Client: What is the target, and where is its site?

Consultant: It is a hypervirulence associated TUDOR domain-containing protein from Rhizobium, possibly just one domain of it. The site spans several strands and neighbouring loops. All structures and binding effects here come from a model, so none should be taken as an experimental result.

Client: The target sequence is: MSKQLKKGDAVSWDASQEKTAGRVIRKQSSPTKIKGHKVKASASEPQYIVESDKSGKRAAHRPGELSKL

The starting nanobody is: QVQLQESGGGLVQAGSSLRLACAATGSLFYVILVGWYRQAPGKQRGMVAIIFSSGITNYADSVKGRFTISRDNAKNTVYLQMNSLKPEDTATYYCHAAYADDPVSYRSFPQYWGQGTQVTVSS

This is the structural model for those sequences.
Amino acid sequence: MSKQLKKGDAVSWDASQEKTAGRVIRKQSSPTKIKGHKVKASASEPQYIVESDKSGKRAAHRPGELSKL
Amino acid sequence: QVQLQESGGGLVQAGSSLRLACAATGSLFYVILVGWYRQAPGKQRGMVAIIFSSGITNYADSVKGRFTISRDNAKNTVYLQMNSLKPEDTATYYCHAAYADDPVSYRSFPQYWGQGTQVTVSS
Repeated sequence: MSKQLKKGDAVSWDASQEKTAGRVIRKQSSPTKIKGHKVKASASEPQYIVESDKSGKRAAHRPGELSKL
Repeated sequence: QVQLQESGGGLVQAGSSLRLACAATGSLFYVILVGWYRQAPGKQRGMVAIIFSSGITNYADSVKGRFTISRDNAKNTVYLQMNSLKPEDTATYYCHAAYADDPVSYRSFPQYWGQGTQVTVSS
């Protein structure tokens, strides 16, 4: 089941070495790039753009990769 | 163990203001965020306002411009100033906090909830 998140929701996700926390910036339903990495989002398989509270960096994650805080 | 205690709820007329407080006690380690959530009968609990340890805040659209979240680090207390209250703001308001279990290696974000405080806004 797809997780439904809204702009501003507090979430955590796995980064390379540890978990991080931040907020949902937007739902991405079309292809884009973040820091040179392709994000393969579509309307049927959307991703969320999130921003780390600690670093301010943005990433894209599938709904199942995010835990609501 | 962290404990959260809400206060400041009550019954007020529409257009009034209330200030909720959430005081944290116990072993307070590394706060990631503190937020206010609310739940009215028959509805799901929803986010009202969140303040991150960085100071970044976020609000539900329905309360923007009327509610302000703030934090007093010296008192380990987070406040929700609620202005221009409407009957649709009637709900039980819950304090929520997420902490880091370790300041260097974030392995988990244990979460805590208060018991809730009732806010009732009459027309």

Consultant: We number sequentially along each chain, without an antibody scheme. The parent sequence means the best design so far, which each trial modifies and is compared with.

Client: I'm worried S108N with F109Y might wreck binding. Should I be?

Consultant: Yes, binding is predicted to worsen. In the binder's CDR3, Ser108 only grazes target Lys19, while Phe109 rests against Ser12, Lys19, Thr20 and Ala21. The variant has no reliable pose, so its contacts are unknown. Tyrosine's hydroxyl may be awkward to bury, but either mutation could be responsible.

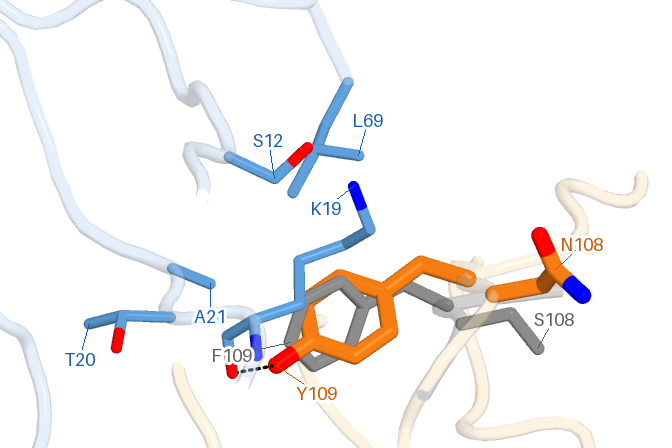
F109Y and S108N near target Ser12, Lys19, Thr20 and Ala21, with old side chains gray, new ones orange and target residues blue. Each close-up shows one of several predicted models, with close polar atoms joined by dashes; only those that persist from model to model count as bonds in the text.

Client: Sort H96W with Q111W into stronger binder, weaker binder or no change.

Consultant: Weaker binder, by prediction. Both sit in CDR3, where Gln111 leans on target Leu69 and His96 brushes it. The model cannot place the variant with confidence, perhaps because two tryptophans crowd that leucine.

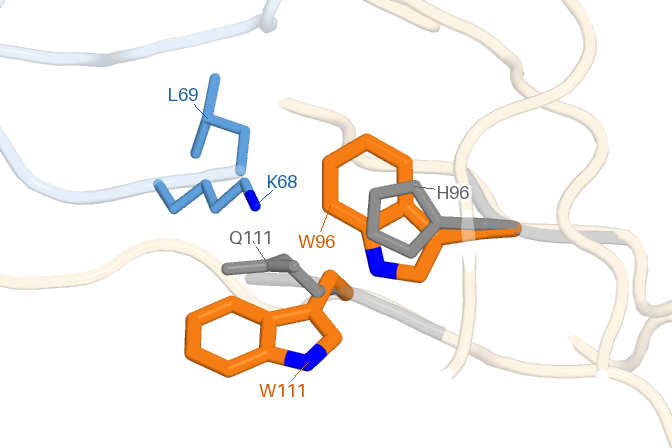
Q111W and H96W overlaid on the parent pose, by target Lys68 and Leu69.

Client: Does the variant with F52W and F109L hold the target more tightly?

Consultant: Seemingly not; its predicted grip loosens. Phe52 in CDR2 lies against target Gly22, Arg23 and Asp53. Enlarging that ring while removing the one at binder position 109 alters both phenylalanine patches, and no dependable pose emerges.

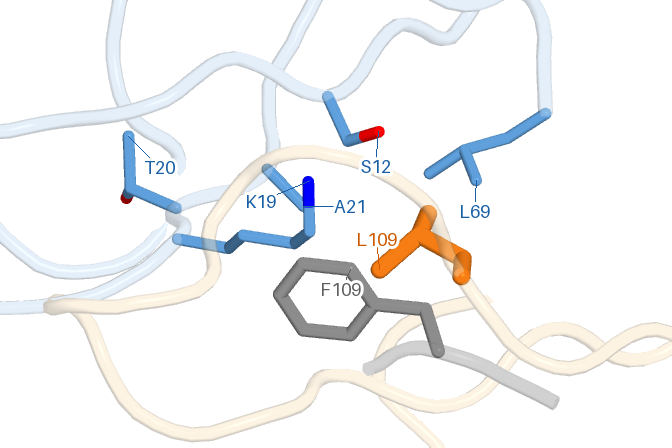
F109L overlaid on the parent pose, by target Ser12, Lys19, Thr20 and Ala21.

Client: Describe how S54N with F109W binds compared with the parent sequence.

Consultant: It is expected to bind more weakly, with an uncertain placement. Ser54 in CDR2 hydrogen-bonds to target Asp53. The longer asparagine may misalign that bond, or tryptophan may be too large for Phe109's place.

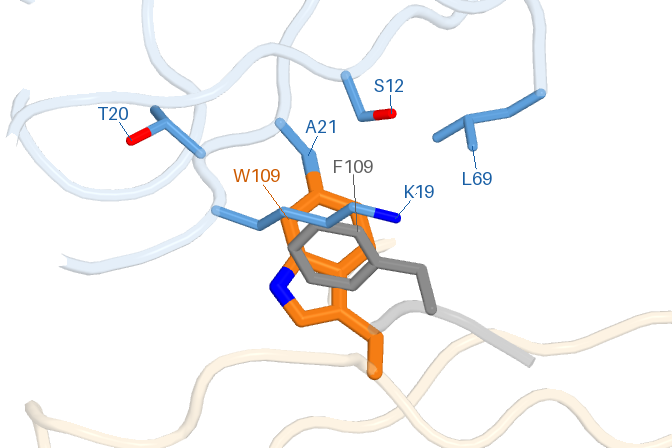
F109W beside target Ser12, Lys19, Thr20 and Ala21.

Client: Would L33K bind better or worse than the parent sequence?

Consultant: Worse, the model says. Leu33 in CDR1 makes a hydrophobic contact with target Leu69. Lysine alone leaves the pose unresolved, plausibly because a charge is poorly suited to that nonpolar neighbour.

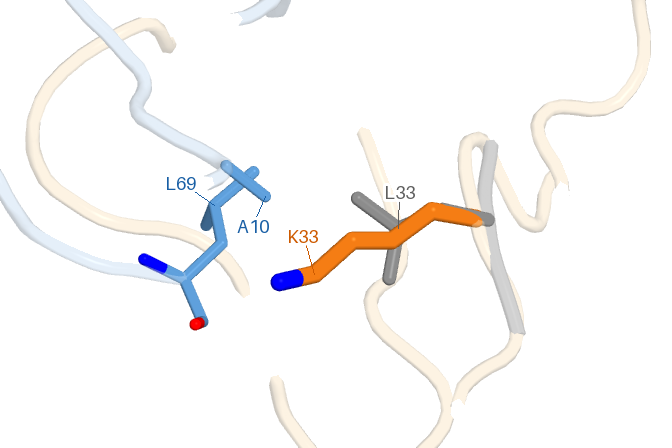
L33K overlaid on the parent pose, by target Ala10 and Leu69.

Client: Should I worry about L33K combined with I50F?

Consultant: Yes, predicted binding falls. Ile50 in CDR2 lightly touches target Gly8 and Ala10. A larger ring there does not restore a credible pose, but since L33K already does harm alone, we learn little about I50F.

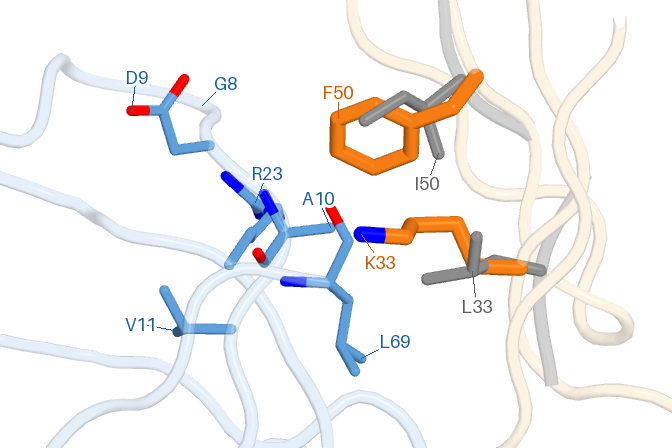
L33K and I50F overlaid on the parent pose, by target Gly8, Ala10 and Leu69.

Client: Stronger, weaker or unchanged for F52P with S54T?

Consultant: A weaker binder in the model, with no settled pose. Proline removes the ring lying over target Gly22 and Arg23 and could bend CDR2. Threonine keeps a hydroxyl for target Asp53 but adds a methyl group. Their effects cannot be separated.

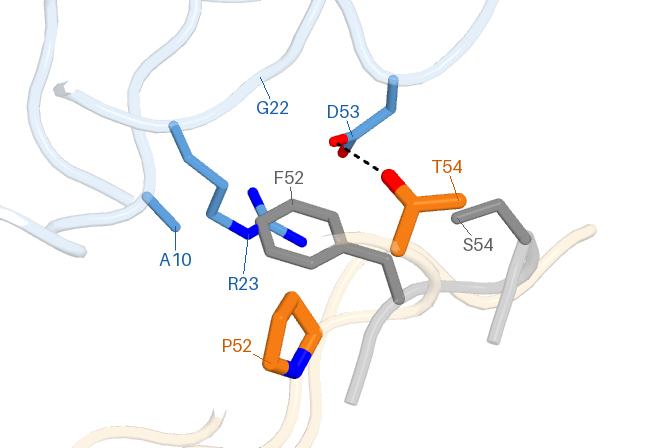
F52P and S54T beside target Gly22, Arg23 and Asp53.

Client: Does I32Y tighten the hold?

Consultant: Apparently not; the computed grip slackens. Ile32 in CDR1 just skims target Ala21 and Asp53, yet tyrosine leaves the complex poorly defined. Those light contacts don't explain the loss, though space may be limited.

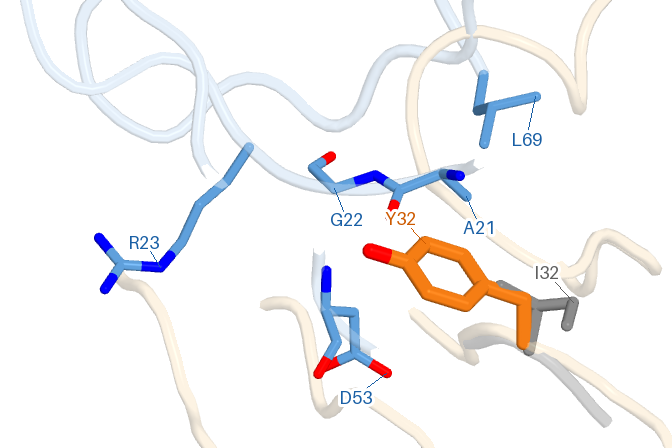
I32Y overlaid on the parent pose, by target Ala21 and Asp53.

Client: How does I56V with F109N compare with the parent sequence?

Consultant: It should bind more weakly, and its predicted pose is unreliable. Ile56 in CDR2 sits against target Arg23, and valine shortens its reach. Asparagine swaps Phe109's broad nonpolar face for a small amide. Either could cost packing.

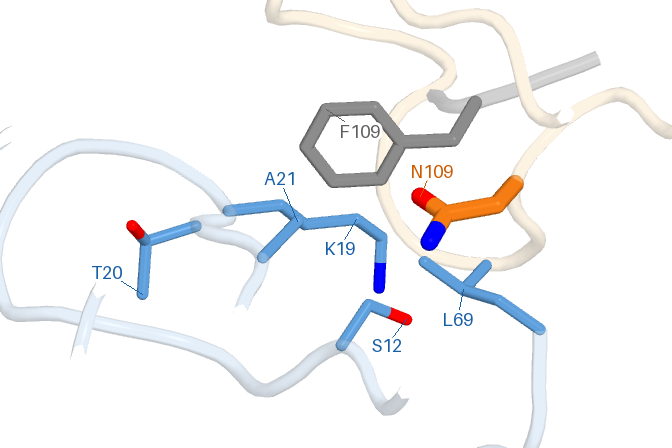
F109N overlaid on the parent pose, by target Ser12, Lys19, Thr20 and Ala21.

Client: Is F52E better or worse?

Consultant: Worse, as predicted binding goes. Glutamate might seem a partner for target Arg23, but it gives up the ring's packing and brings negative charge near target Asp53. The model finds no convincing arrangement.

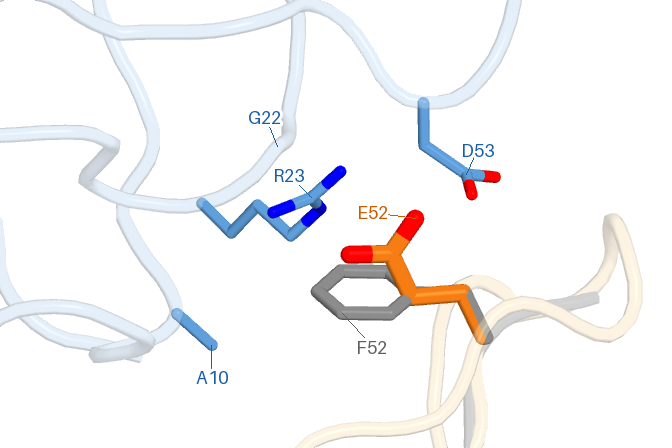
F52E overlaid on the parent pose, by target Gly22, Arg23 and Asp53.

Client: Might F52Y with S53V spoil binding?

Consultant: Yes, it is expected to suffer, and the pose is in doubt. Tyrosine keeps the ring but adds a hydroxyl, while valine removes the one that binder Ser53, in CDR2, uses to hydrogen-bond to target Asp53. Neither can be singled out.

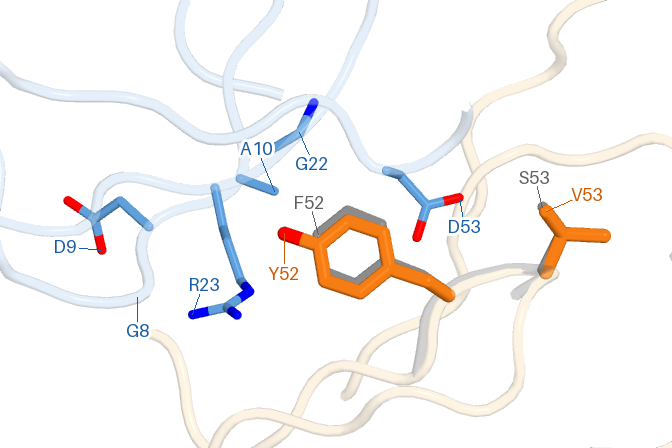
F52Y and S53V overlaid on the parent pose, by target Gly22, Arg23 and Asp53.

Client: Which bin does F52S go in?

Consultant: Predicted weaker binder, without a trustworthy pose. Serine is probably too small to cover target Gly22 and Arg23. Together with F52E, this suggests that phenylalanine's size and nonpolar face matter here.

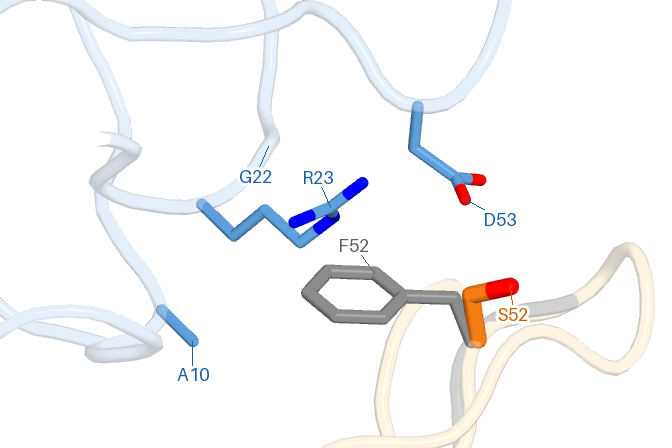
F52S overlaid on the parent pose, by target Gly22, Arg23 and Asp53.

Client: Does S105R hold on more tightly?

Consultant: Yes, according to the prediction. Ser105 in CDR3 hardly reaches target Glu18. Arginine lies against target Gln17 and hydrogen-bonds to its backbone, so a longer donor seems to suit this loop. S105R joins the parent sequence.

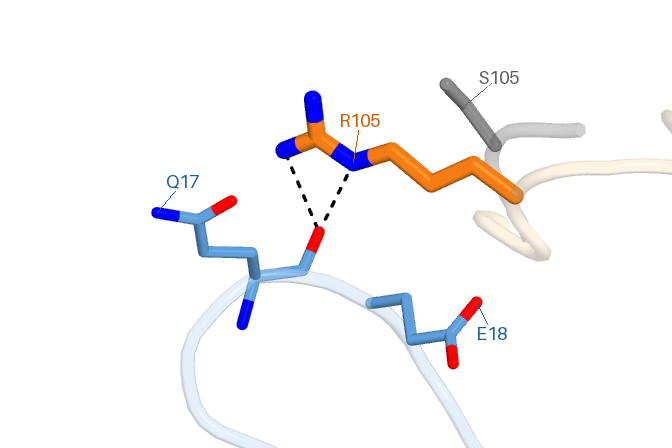
S105R beside target Gln17 and Glu18.

Client: Describe R105T with F109L against that parent sequence.

Consultant: It binds far more weakly in the model, which cannot settle on a pose. Threonine is probably too short to keep the Gln17 contacts. Leucine also replaces Phe109, which in the parent reaches target Leu69 as well as its earlier partners.

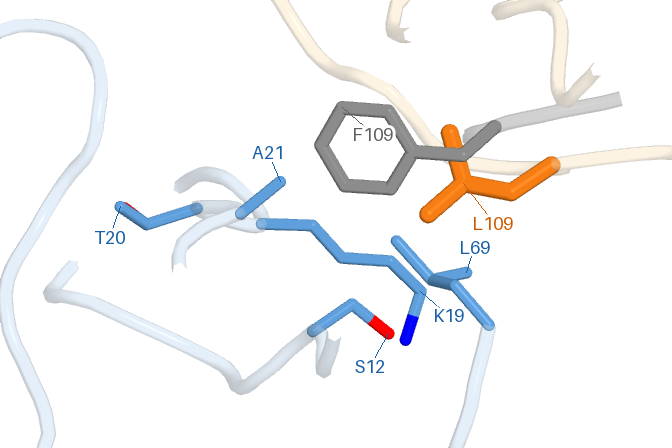
F109L beside target Ser12, Lys19, Thr20, Ala21 and Leu69.

Client: Would I32R with Y106E do better or worse?

Consultant: Far worse, by prediction, with no secure placement. Tyr106 in CDR3 makes backbone hydrogen bonds with target Glu18 and Lys19. Glutamate could in principle keep those, but might repel Glu18. Alternatively, arginine may crowd binder position 32, as tyrosine perhaps does.

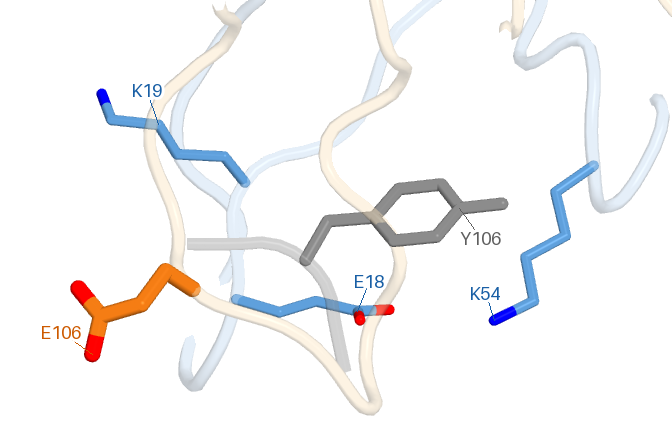
Y106E overlaid on the parent pose, by target Glu18, Lys19 and Lys54.

Client: I'm worried about V34T with S53K. Should I be?

Consultant: No, the pair is predicted to enhance binding, and both mutations are carried forward. Position 34 in CDR1 has no lasting target contact either way. Binder Lys53 loses serine's hydrogen bond and only brushes target Asp53. Opposite charges may help, but the contacts don't account for the gain or tell us which mutation earns it.

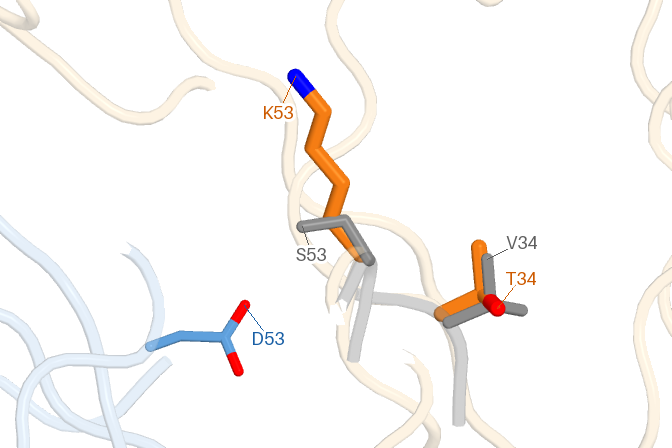
S53K and V34T, shown with target Asp53.

Client: Sort F29G with N58T for me.

Consultant: A much stronger binder, as computed, and both enter the parent sequence. Position 29 in CDR1 makes no steady target contact before or after. In CDR2, Thr58 still rests on target Gly8 but lacks asparagine's hydrogen bond to its backbone. Phe109 gains packing on target Leu69, while framework Lys64 comes near the like-charged target Lys7. These changes hardly explain so large a gain, and neither mutation is isolated.

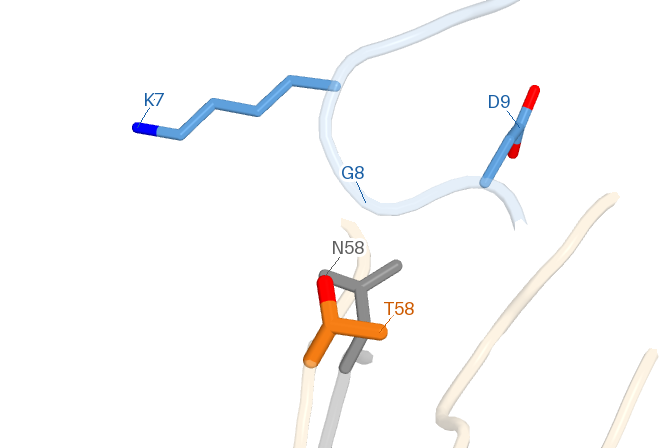
N58T beside target Lys7, Gly8 and Asp9.

Client: Does T58Y grip more tightly?

Consultant: Seemingly not; its predicted grip is far looser. Tyrosine contacts target Lys7, Gly8 and Arg23, and hydrogen-bonds to Arg23, but the pose shifts. Binder Ile32 gains packing on Asp53, while Phe52 loses Gly22 and Asp53, and Ser54 loses its backbone hydrogen bond to Asp53. The bulky ring appears to gain local contacts by displacing more valuable ones, so Thr58 stays.

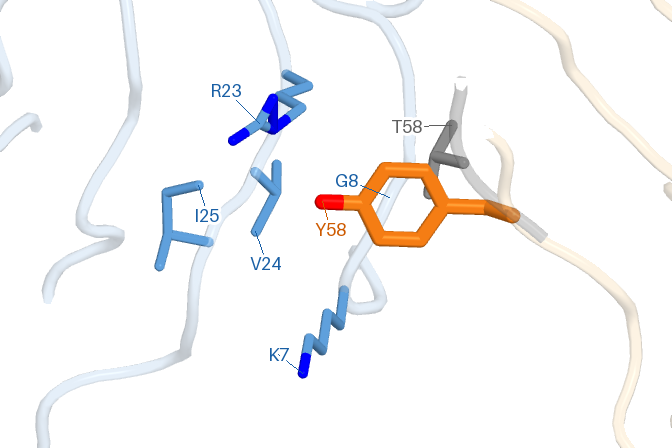
T58Y beside target Lys7, Gly8 and Arg23.

Client: Which design is best overall?

Consultant: The one with F29G, V34T, S53K, N58T and S105R. It is predicted to bind far better than the start, with a confidently modelled interface.

Its sequence is: QVQLQESGGGLVQAGSSLRLACAATGSLGYVILTGWYRQAPGKQRGMVAIIFKSGITTYADSVKGRFTISRDNAKNTVYLQMNSLKPEDTATYYCHAAYADDPVRYRSFPQYWGQGTQVTVSS

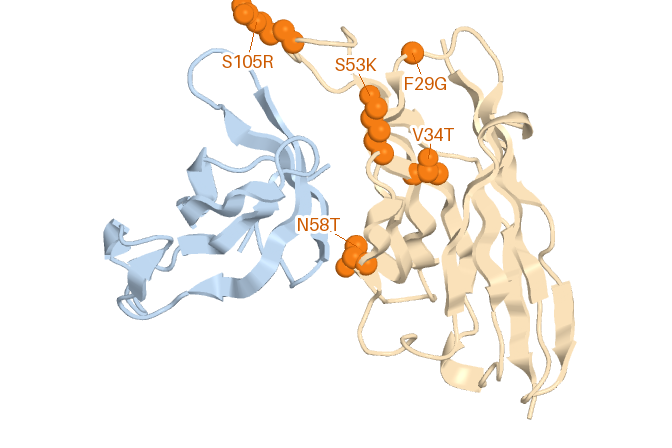
The final complex, with the target pale blue, the binder pale orange and side chains that differ from the start as orange spheres.

Client: So what does this target want from a binder?

Consultant: The predictions favor two phenylalanines: binder Phe52 over target Ala10, Gly22, Arg23 and Asp53, and binder Phe109 over Ser12, Lys19 to Ala21, and Leu69. Every variant replacing either fares worse, though Phe109 is only ever changed alongside another residue.

Around them, binder Ser54 supplies a small hydrogen-bonding partner for Asp53, Ile50 and Ile56 pack on Ala10 and Arg23 respectively, Gln111 meets Leu69, and Met47 and a compact Thr58 cover Gly8. In CDR3, Val104 and Tyr106 make backbone hydrogen bonds with the target, at Lys54 and at Glu18 and Lys19 respectively. Arginine is favored over serine at binder position 105, although its Gln17 contact is not evident in the final model. Gly29, Thr34 and Lys53 are supported only as parts of pairs.

On the binder, the predictions argue against lysine at 33, small or acidic residues at 52, and bulky tyrosine at 32 or 58. Extra contacts seem a poor trade when they move CDR2 out of position.